# Reshaping a nanobody interface against a PqqD family protein

The target is a PqqD family protein from Hyphomicrobiales.

Target sequence: MSENEVNLSCCLELASKVTLKAMGESEGGVLLKLDSGEMYTVNDTTVAFLETLDGKTTLSDAVGRLHGIFDVDREILESDLTSIAGELLDQKLIRIA

Starting nanobody, numbered sequentially along the chain: QVQLQESGGGLVQAGGSLTLSCAVSGLSLFLANVGWFRQAPGKEREFVAAILWDGGSTYYTDSVKGRFTISRDNAKNTVFLQMNSLKPEDTAVYYCAASLLNTPDGVYDDRSYAYWGQGTQVTVSS

Co-folded model of the target and the binder:
Amino acid sequence: MSENEVNLSCCLELASKVTLKAMGESEGGVLLKLDSGEMYTVNDTTVAFLETLDGKTTLSDAVGRLHGIFDVDREILESDLTSIAGELLDQKLIRIA
Amino acid sequence: QVQLQESGGGLVQAGGSLTLSCAVSGLSLFLANVGWFRQAPGKEREFVAAILWDGGSTYYTDSVKGRFTISRDNAKNTVFLQMNSLKPEDTAVYYCAASLLNTPDGVYDDRSYAYWGQGTQVTVSS
């Protein structure tokens, strides 16, 4: 299955042995792959998105939650979060539950 | 679907100026790092400039500092590369690229960018 086939009904979660450390308001966060030590820096929007991922929340539900927080049109946010999820999947930072 | 479209290339005399544009669709610029890369014939693609999502931190390769300026207009979802004091050595195909993540490879590495435009030719004559 292609990592590029993420859709709004997907439930997502952090990949195994990946941790998120939020750095505080307006400071973004860091994803760390514990096995390799590789670090990925993410912005506030991506931190908020990642904090919704529990394997049970759909991408659609996550869009709704972030739309309540960020002043962005819903269609734009849907496209943006789908793109973020795709990149995170490609880097094996998240997985489809 | 994310698409990047470069424009503004062309033929210019040495010492002249050009402005390149990178129009982004399907992705909001406030979420993206955008970089410019260039490739001259027979050479590897090289980093030129980048502007980051964090409010516009900018980076430039040494050979263009003071001559090139990267900027963005989030309302138009467009990134610009203002190129002044152009030299024949600036002749290349210029590509814009975007990413939503800061990977371990950093802003200078083309492996850090997930989305790429098709390129626009810049030719600087003597």

All structures and binding outcomes here are predictions, and none has been measured.

## CDR1 and the target helix

The first variant is L31I in CDR1, where the leucine rests against target T45 and D80. Taken alone, L31I is predicted to bind much more tightly than the starting design. The isoleucine keeps both contacts and also reaches target I84. The two side chains are equal in size and similarly hydrophobic, so branching closer to the backbone probably gives a better fit here. This variant becomes the parent sequence.

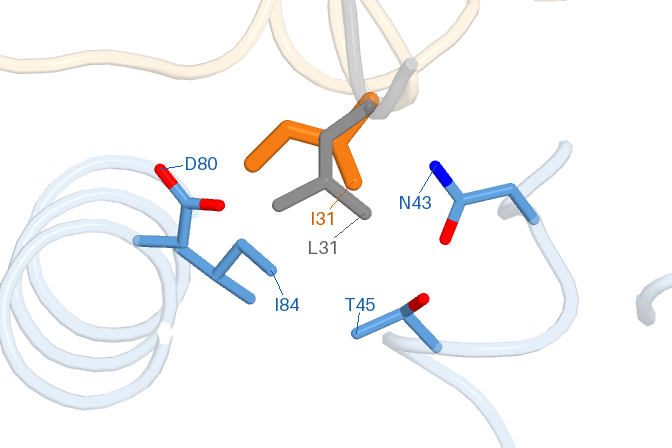
L31I is shown with the old side chain in gray, the new one in orange, and target N43, T45, D80 and I84 in blue. Here and below, any dashes link polar atoms that lie close in one sampled model; only those that persist from model to model count as bonds in the text.

G26Q adds a side chain to a CDR1 glycine whose backbone hydrogen-bonds to target S79. Against the parent sequence, the computed outcome is about flat for binding. Glutamine makes the same backbone bond and adds no other contact, which suggests its side chain has little to do. G26 stays.

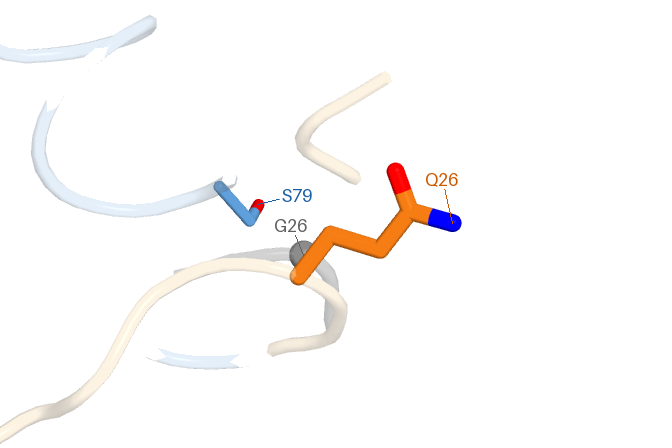
G26Q is shown beside target S79.

## CDR3 around target E87 and Y40

S99V/L101I changes two CDR3 residues: S99 hydrogen-bonds to target E87, and L101 lies against target Y40, E87 and L88. For this variant, the predicted affinity improves. V99 gives up the hydrogen bond and only grazes target E87, I101 settles against target V42 and Q91, and binder Y115 picks up contact with target E87. A better nonpolar fit may outweigh the lost polar bond, though neither change is tested separately. Both are carried forward.

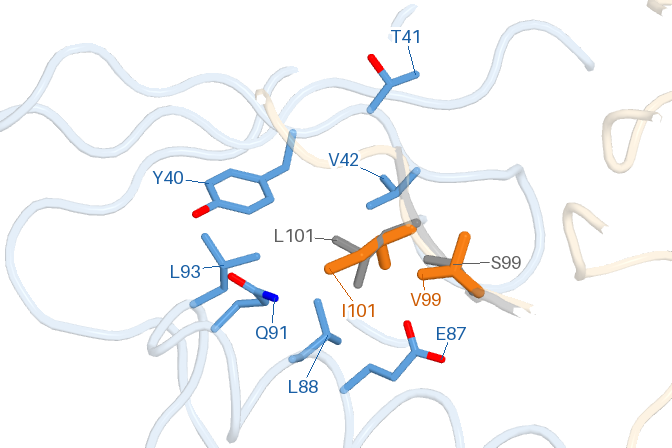
S99V/L101I is shown among target Y40, V42, E87, L88 and Q91.

G26H/L100F/Y115Q alters three residues facing the target helix. G26 bonds to target S79, and Y115 leans on target E87. L100 covers target S83, I84 and E87, with a backbone hydrogen bond to the last of these. The variant is expected to show much weaker binding than the parent sequence.

H26 and Q115 have no lasting contact, and F100 keeps only its packing against target I84 and E87. The nanobody shifts, bringing its L29 onto target T45 and F70, while its S28 loses a backbone bond to target D80 and its I31 leaves target D80 and I84. The rigid phenyl ring may fit the helix poorly, but the other changes could contribute. None is kept.

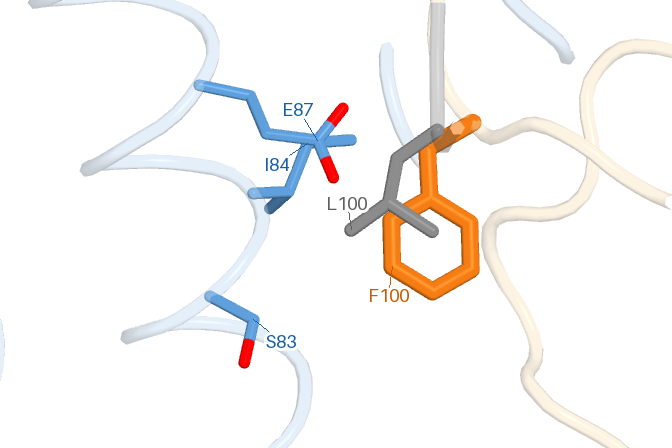
L100F is shown against target S83, I84 and E87.

G106L replaces a CDR3 glycine that has no consistent contact with the target. On its own, this change may well make binding much weaker than in the parent sequence, going by the prediction. The leucine finds no stable partner either. Binder I101 gains a backbone bond to target E87, but binder T103 and Y115 lose their packing against target Y40 and E87, respectively. Glycine allows backbone angles that leucine disfavors, so the cost plausibly comes from disturbing the loop's shape. G106 stays.

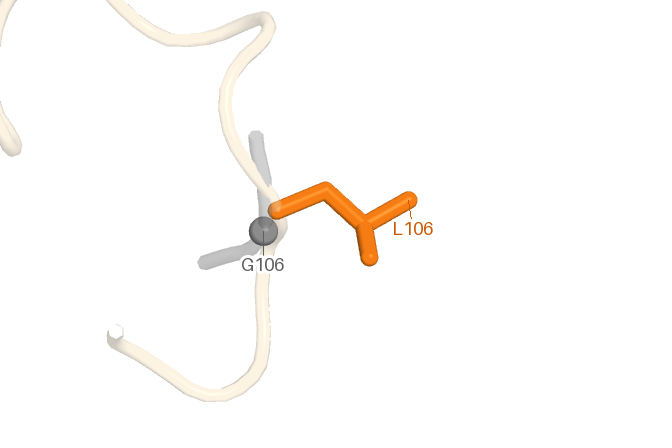
G106L is shown with no target residue close enough to draw.

I101V/T103S trims one carbon from each of two CDR3 side chains. I101 contacts target V42 and Q91, and T103 sits against target Y40. Compared with the parent sequence, the computed outcome is strongly negative for binding. V101 touches target Y40 and L88 and makes a backbone bond to target E87, but S103 only skims target M39 and Y40. Binder N102 also stops packing against target T41, and binder P104 comes off target E38 and Y40. Together, the smaller residues seem to loosen the loop's hold on the target strand, and the pair is dropped.

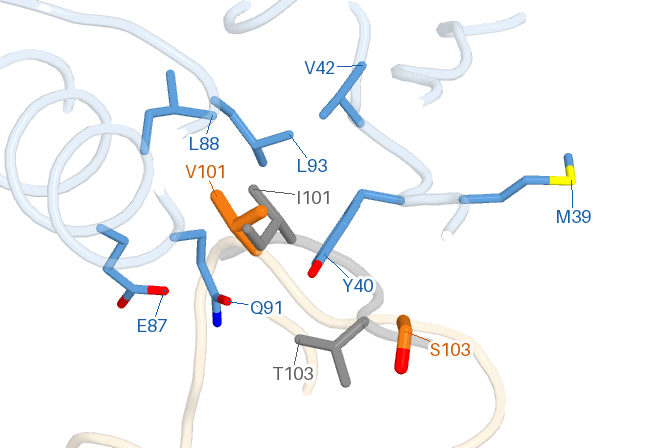
I101V/T103S is shown with target M39, Y40, V42, E87, L88 and Q91.

## Both loops along the helix and strand

L27P/N102Q pairs a CDR1 change with one in CDR3. L27 lightly brushes target D80 and S83, while N102 lies against target T41 and shares a backbone-to-backbone hydrogen bond with it. For this variant, the modelled affinity declines. P27 contacts target D80, and Q102 keeps the backbone bond without the packing. The binder moves, so that its L29 bonds to target N43 and T45 while its G26 and S28 lose their bonds to target S79 and D80. Proline's restricted backbone may be pulling CDR1 out of position. The parent sequence stands.

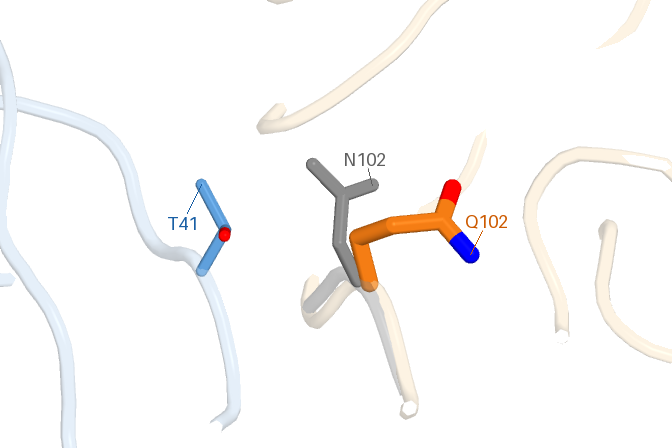
N102Q is shown next to target T41.

L27P/L100M combines the same proline with a replacement for the leucine that spans target S83, I84 and E87. This variant is expected to bind more weakly than the parent sequence. P27 again meets target D80, and M100 retains packing on target I84 and E87 but loses target S83 and the backbone bond. The binder shifts here too: its F30 moves onto target T45 and T46, and its G26 and S28 lose hydrogen bonds to the helix. Similar disruption in both variants points toward proline, although L27P is never tested alone. Neither change is kept.

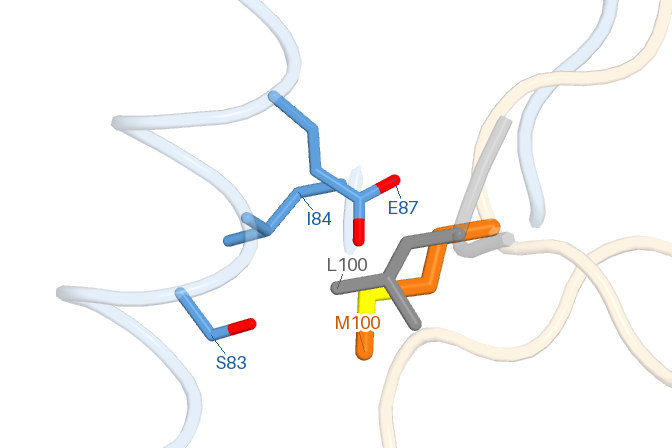
L100M is shown against target S83, I84 and E87.

F30S/N102E/T103R removes a CDR1 ring that only grazes target N43, and replaces the CDR3 residues resting on target T41 and Y40. Taken together, these changes are predicted to give tighter binding than the parent sequence. S30 has no persistent contact, and E102 preserves both the backbone bond and the packing at target T41. R103 reaches target Q91 as well as Y40, and binder I101 gains a backbone bond to target E87.

Arginine's length may help by bridging strand and helix, but the gain belongs to the three changes as a group. All three enter the parent sequence.

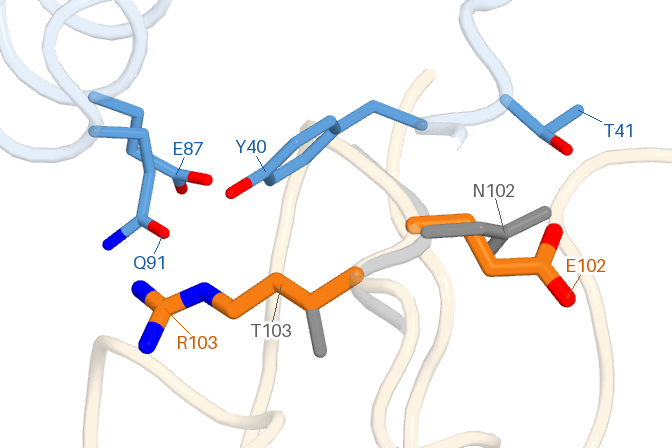
N102E/T103R is shown with target Y40, T41, E87 and Q91.

L27K puts a positive charge at the CDR1 position that skims target D80 and S83. Set against the parent sequence, the computed result is strongly negative for binding. The lysine packs against and hydrogen-bonds to target S79 and S83, and binder Y115 gains a hydrogen bond to target E87. However, binder S28 loses a hydrogen bond to target D80. That loss and the cost of stripping water from lysine may outweigh the gains, though the contacts alone don't explain so large a drop. L27 stays.

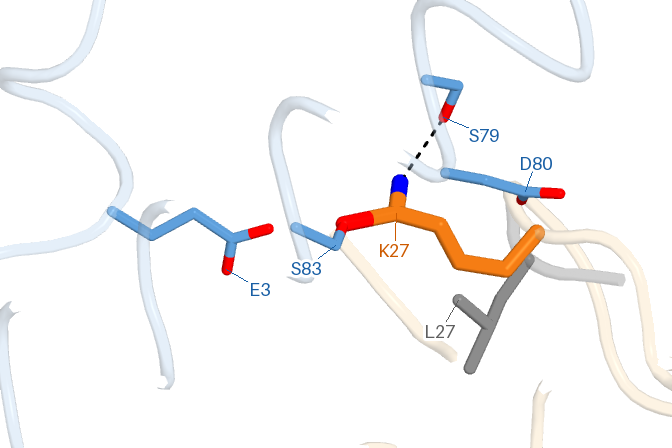
L27K is shown with target E3, S79, D80 and S83.

I31H/E102H puts a histidine in each loop. In the parent sequence, I31 now packs against target D80 and I84 and makes a backbone bond to target N43, while E102 pairs with target T41. For this variant, the predicted affinity falls sharply. No reliable bound arrangement emerges, so there are no new contacts to interpret. A polar ring may be a poor substitute for isoleucine, but either histidine could be responsible. Both are discarded.

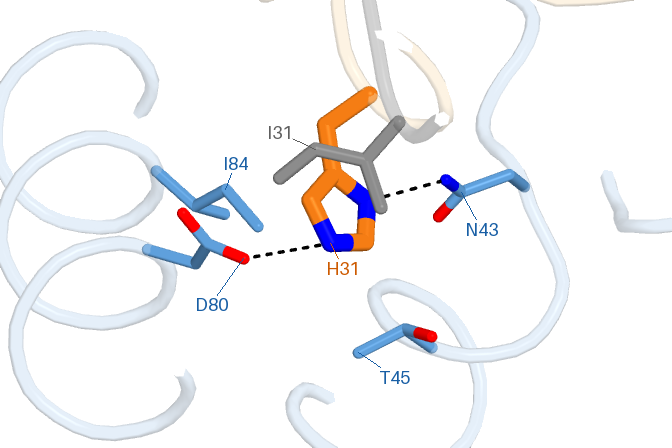
I31H is shown with target N43, T45, D80 and I84.

G26S returns to the CDR1 glycine that bonds to target S79. The variant is expected to show binding roughly on par with the parent sequence. Serine keeps the backbone bond, as glutamine does, which supports the idea that the main chain does the work here. The glycine is retained.

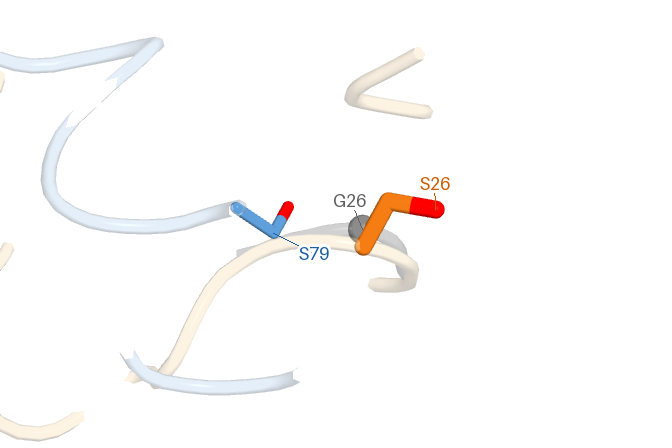
G26S is shown beside target S79.

## Around target N43 and the adjoining strand

I31T/I101Y/R103P changes three packing residues. I31 lies on target D80 and I84, and R103 on target Y40 and Q91. I101 now touches target Y40, V42, E87 and L88, with a backbone bond to E87. As a set, these changes may well leave binding far weaker than in the parent sequence, according to the prediction.

T31 keeps only target D80, and P103 just brushes target M39 and Y40. Y101 packs against target Y40 and Q91 and hydrogen-bonds to the latter, but loses the other contacts. Poorer hydrophobic packing at several sites is a likely cause, and none of the changes is kept.

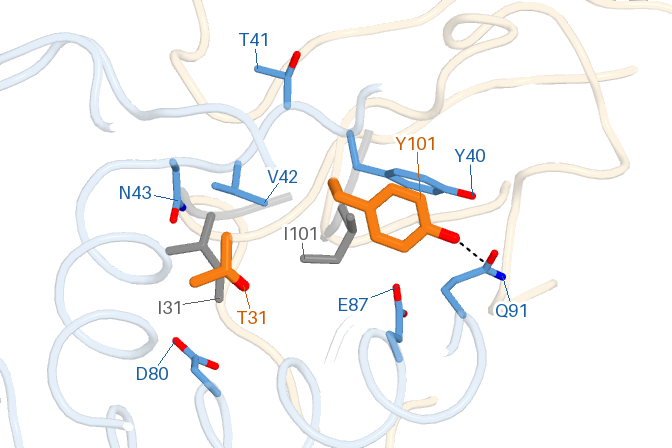
I31T/I101Y is shown with target Y40, V42, N43, D80, E87 and Q91.

W53P replaces the CDR2 tryptophan that lies across target T41, V42 and N43. Relative to the parent sequence, the computed effect on binding is strongly negative. Proline manages only a glancing contact with target N43. Its small ring cannot cover the same surface as an indole, which probably explains the loss, and it may also distort CDR2. W53 stays.

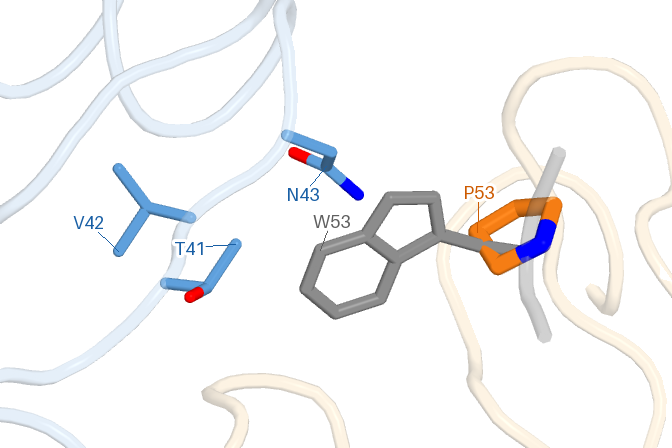
W53P is shown against target T41, V42 and N43.

G26N/I31V/R103S changes the glycine bonded to target S79, the isoleucine at target N43, D80 and I84, and the arginine spanning target Y40 and Q91. For this variant, the predicted affinity holds about steady. N26 keeps the backbone bond. V31 still bonds to target N43 and packs against target T45 and D80, while S103 retains target Y40.

The contacts from position 31 to target I84 and from position 103 to target Q91 therefore look dispensable in this combination, although gains and losses could be cancelling. The parent sequence is unchanged.

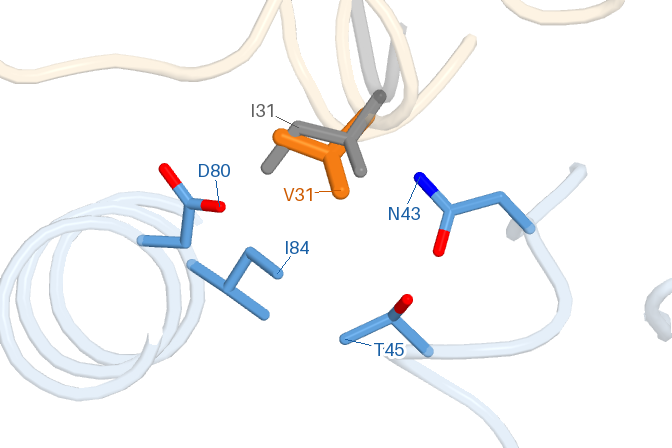
I31V is shown with target N43, T45, D80 and I84.

I31T is a single change at the isoleucine that bonds to target N43 and rests on target D80 and I84. The variant is expected to bind far more weakly than the parent sequence. Threonine keeps the backbone bond but loses the packing. It has nearly the shape of valine, with a hydroxyl in place of a methyl, so this site seems to need a nonpolar side chain as well as a branched one. I31 stays.

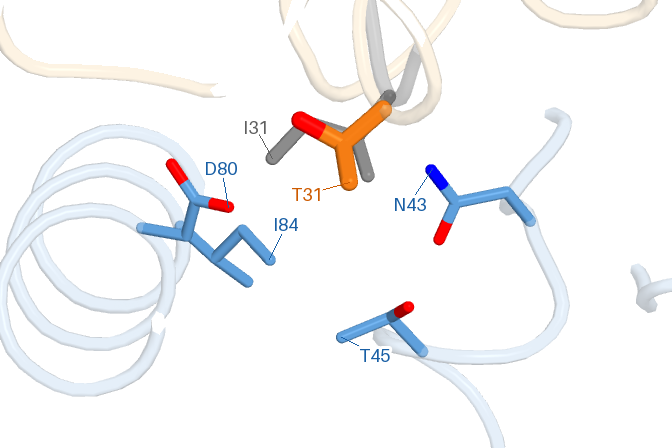
I31T is shown with target N43, T45, D80 and I84.

## The whole interface

The best design carries F30S/L31I/S99V/L101I/N102E/T103R. Its interface is confidently modelled, and it is predicted to bind much more strongly than the starting nanobody.

Final sequence: QVQLQESGGGLVQAGGSLTLSCAVSGLSLSIANVGWFRQAPGKEREFVAAILWDGGSTYYTDSVKGRFTISRDNAKNTVFLQMNSLKPEDTAVYYCAAVLIERPDGVYDDRSYAYWGQGTQVTVSS

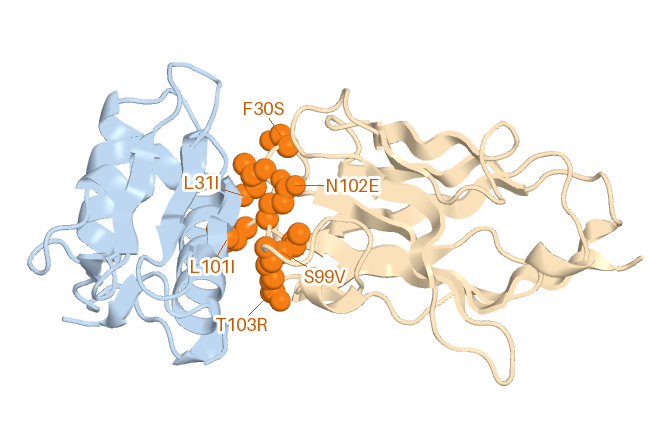
The final complex is shown with the target in pale blue, the binder in pale orange, and the side chains that differ from the start as orange spheres.

The predictions favor a binder that holds both the target's S79–Q91 helix and its E38–V42 strand. The clearest side-chain preferences are at binder positions 31 and 53. Position 31 does best with a nonpolar, β-branched residue: isoleucine far outperforms leucine and threonine, and valine is tolerated in one combination. At 53, they favor keeping the broad tryptophan ring over target T41–N43, though proline is the only alternative tried.

In CDR3, they favor aliphatic L100 and I101, with both backbones bonded to target E87. Position 102 pairs its backbone with target T41, which asparagine, glutamine and glutamate all manage. Positions 103 and 104 do best when they stay against target Y40, as arginine and proline do in the final design. These preferences are less certain because they come from combined changes.

In CDR1, the predictions favor preserving the hydrogen bonds from binder positions 26 and 28 to target S79 and D80, with glycine, serine or glutamine serving about equally at 26. They disfavor lysine and probably proline at 27, a polar side chain at 31, and added bulk at binder G106, even though that glycine makes no lasting contact with the target.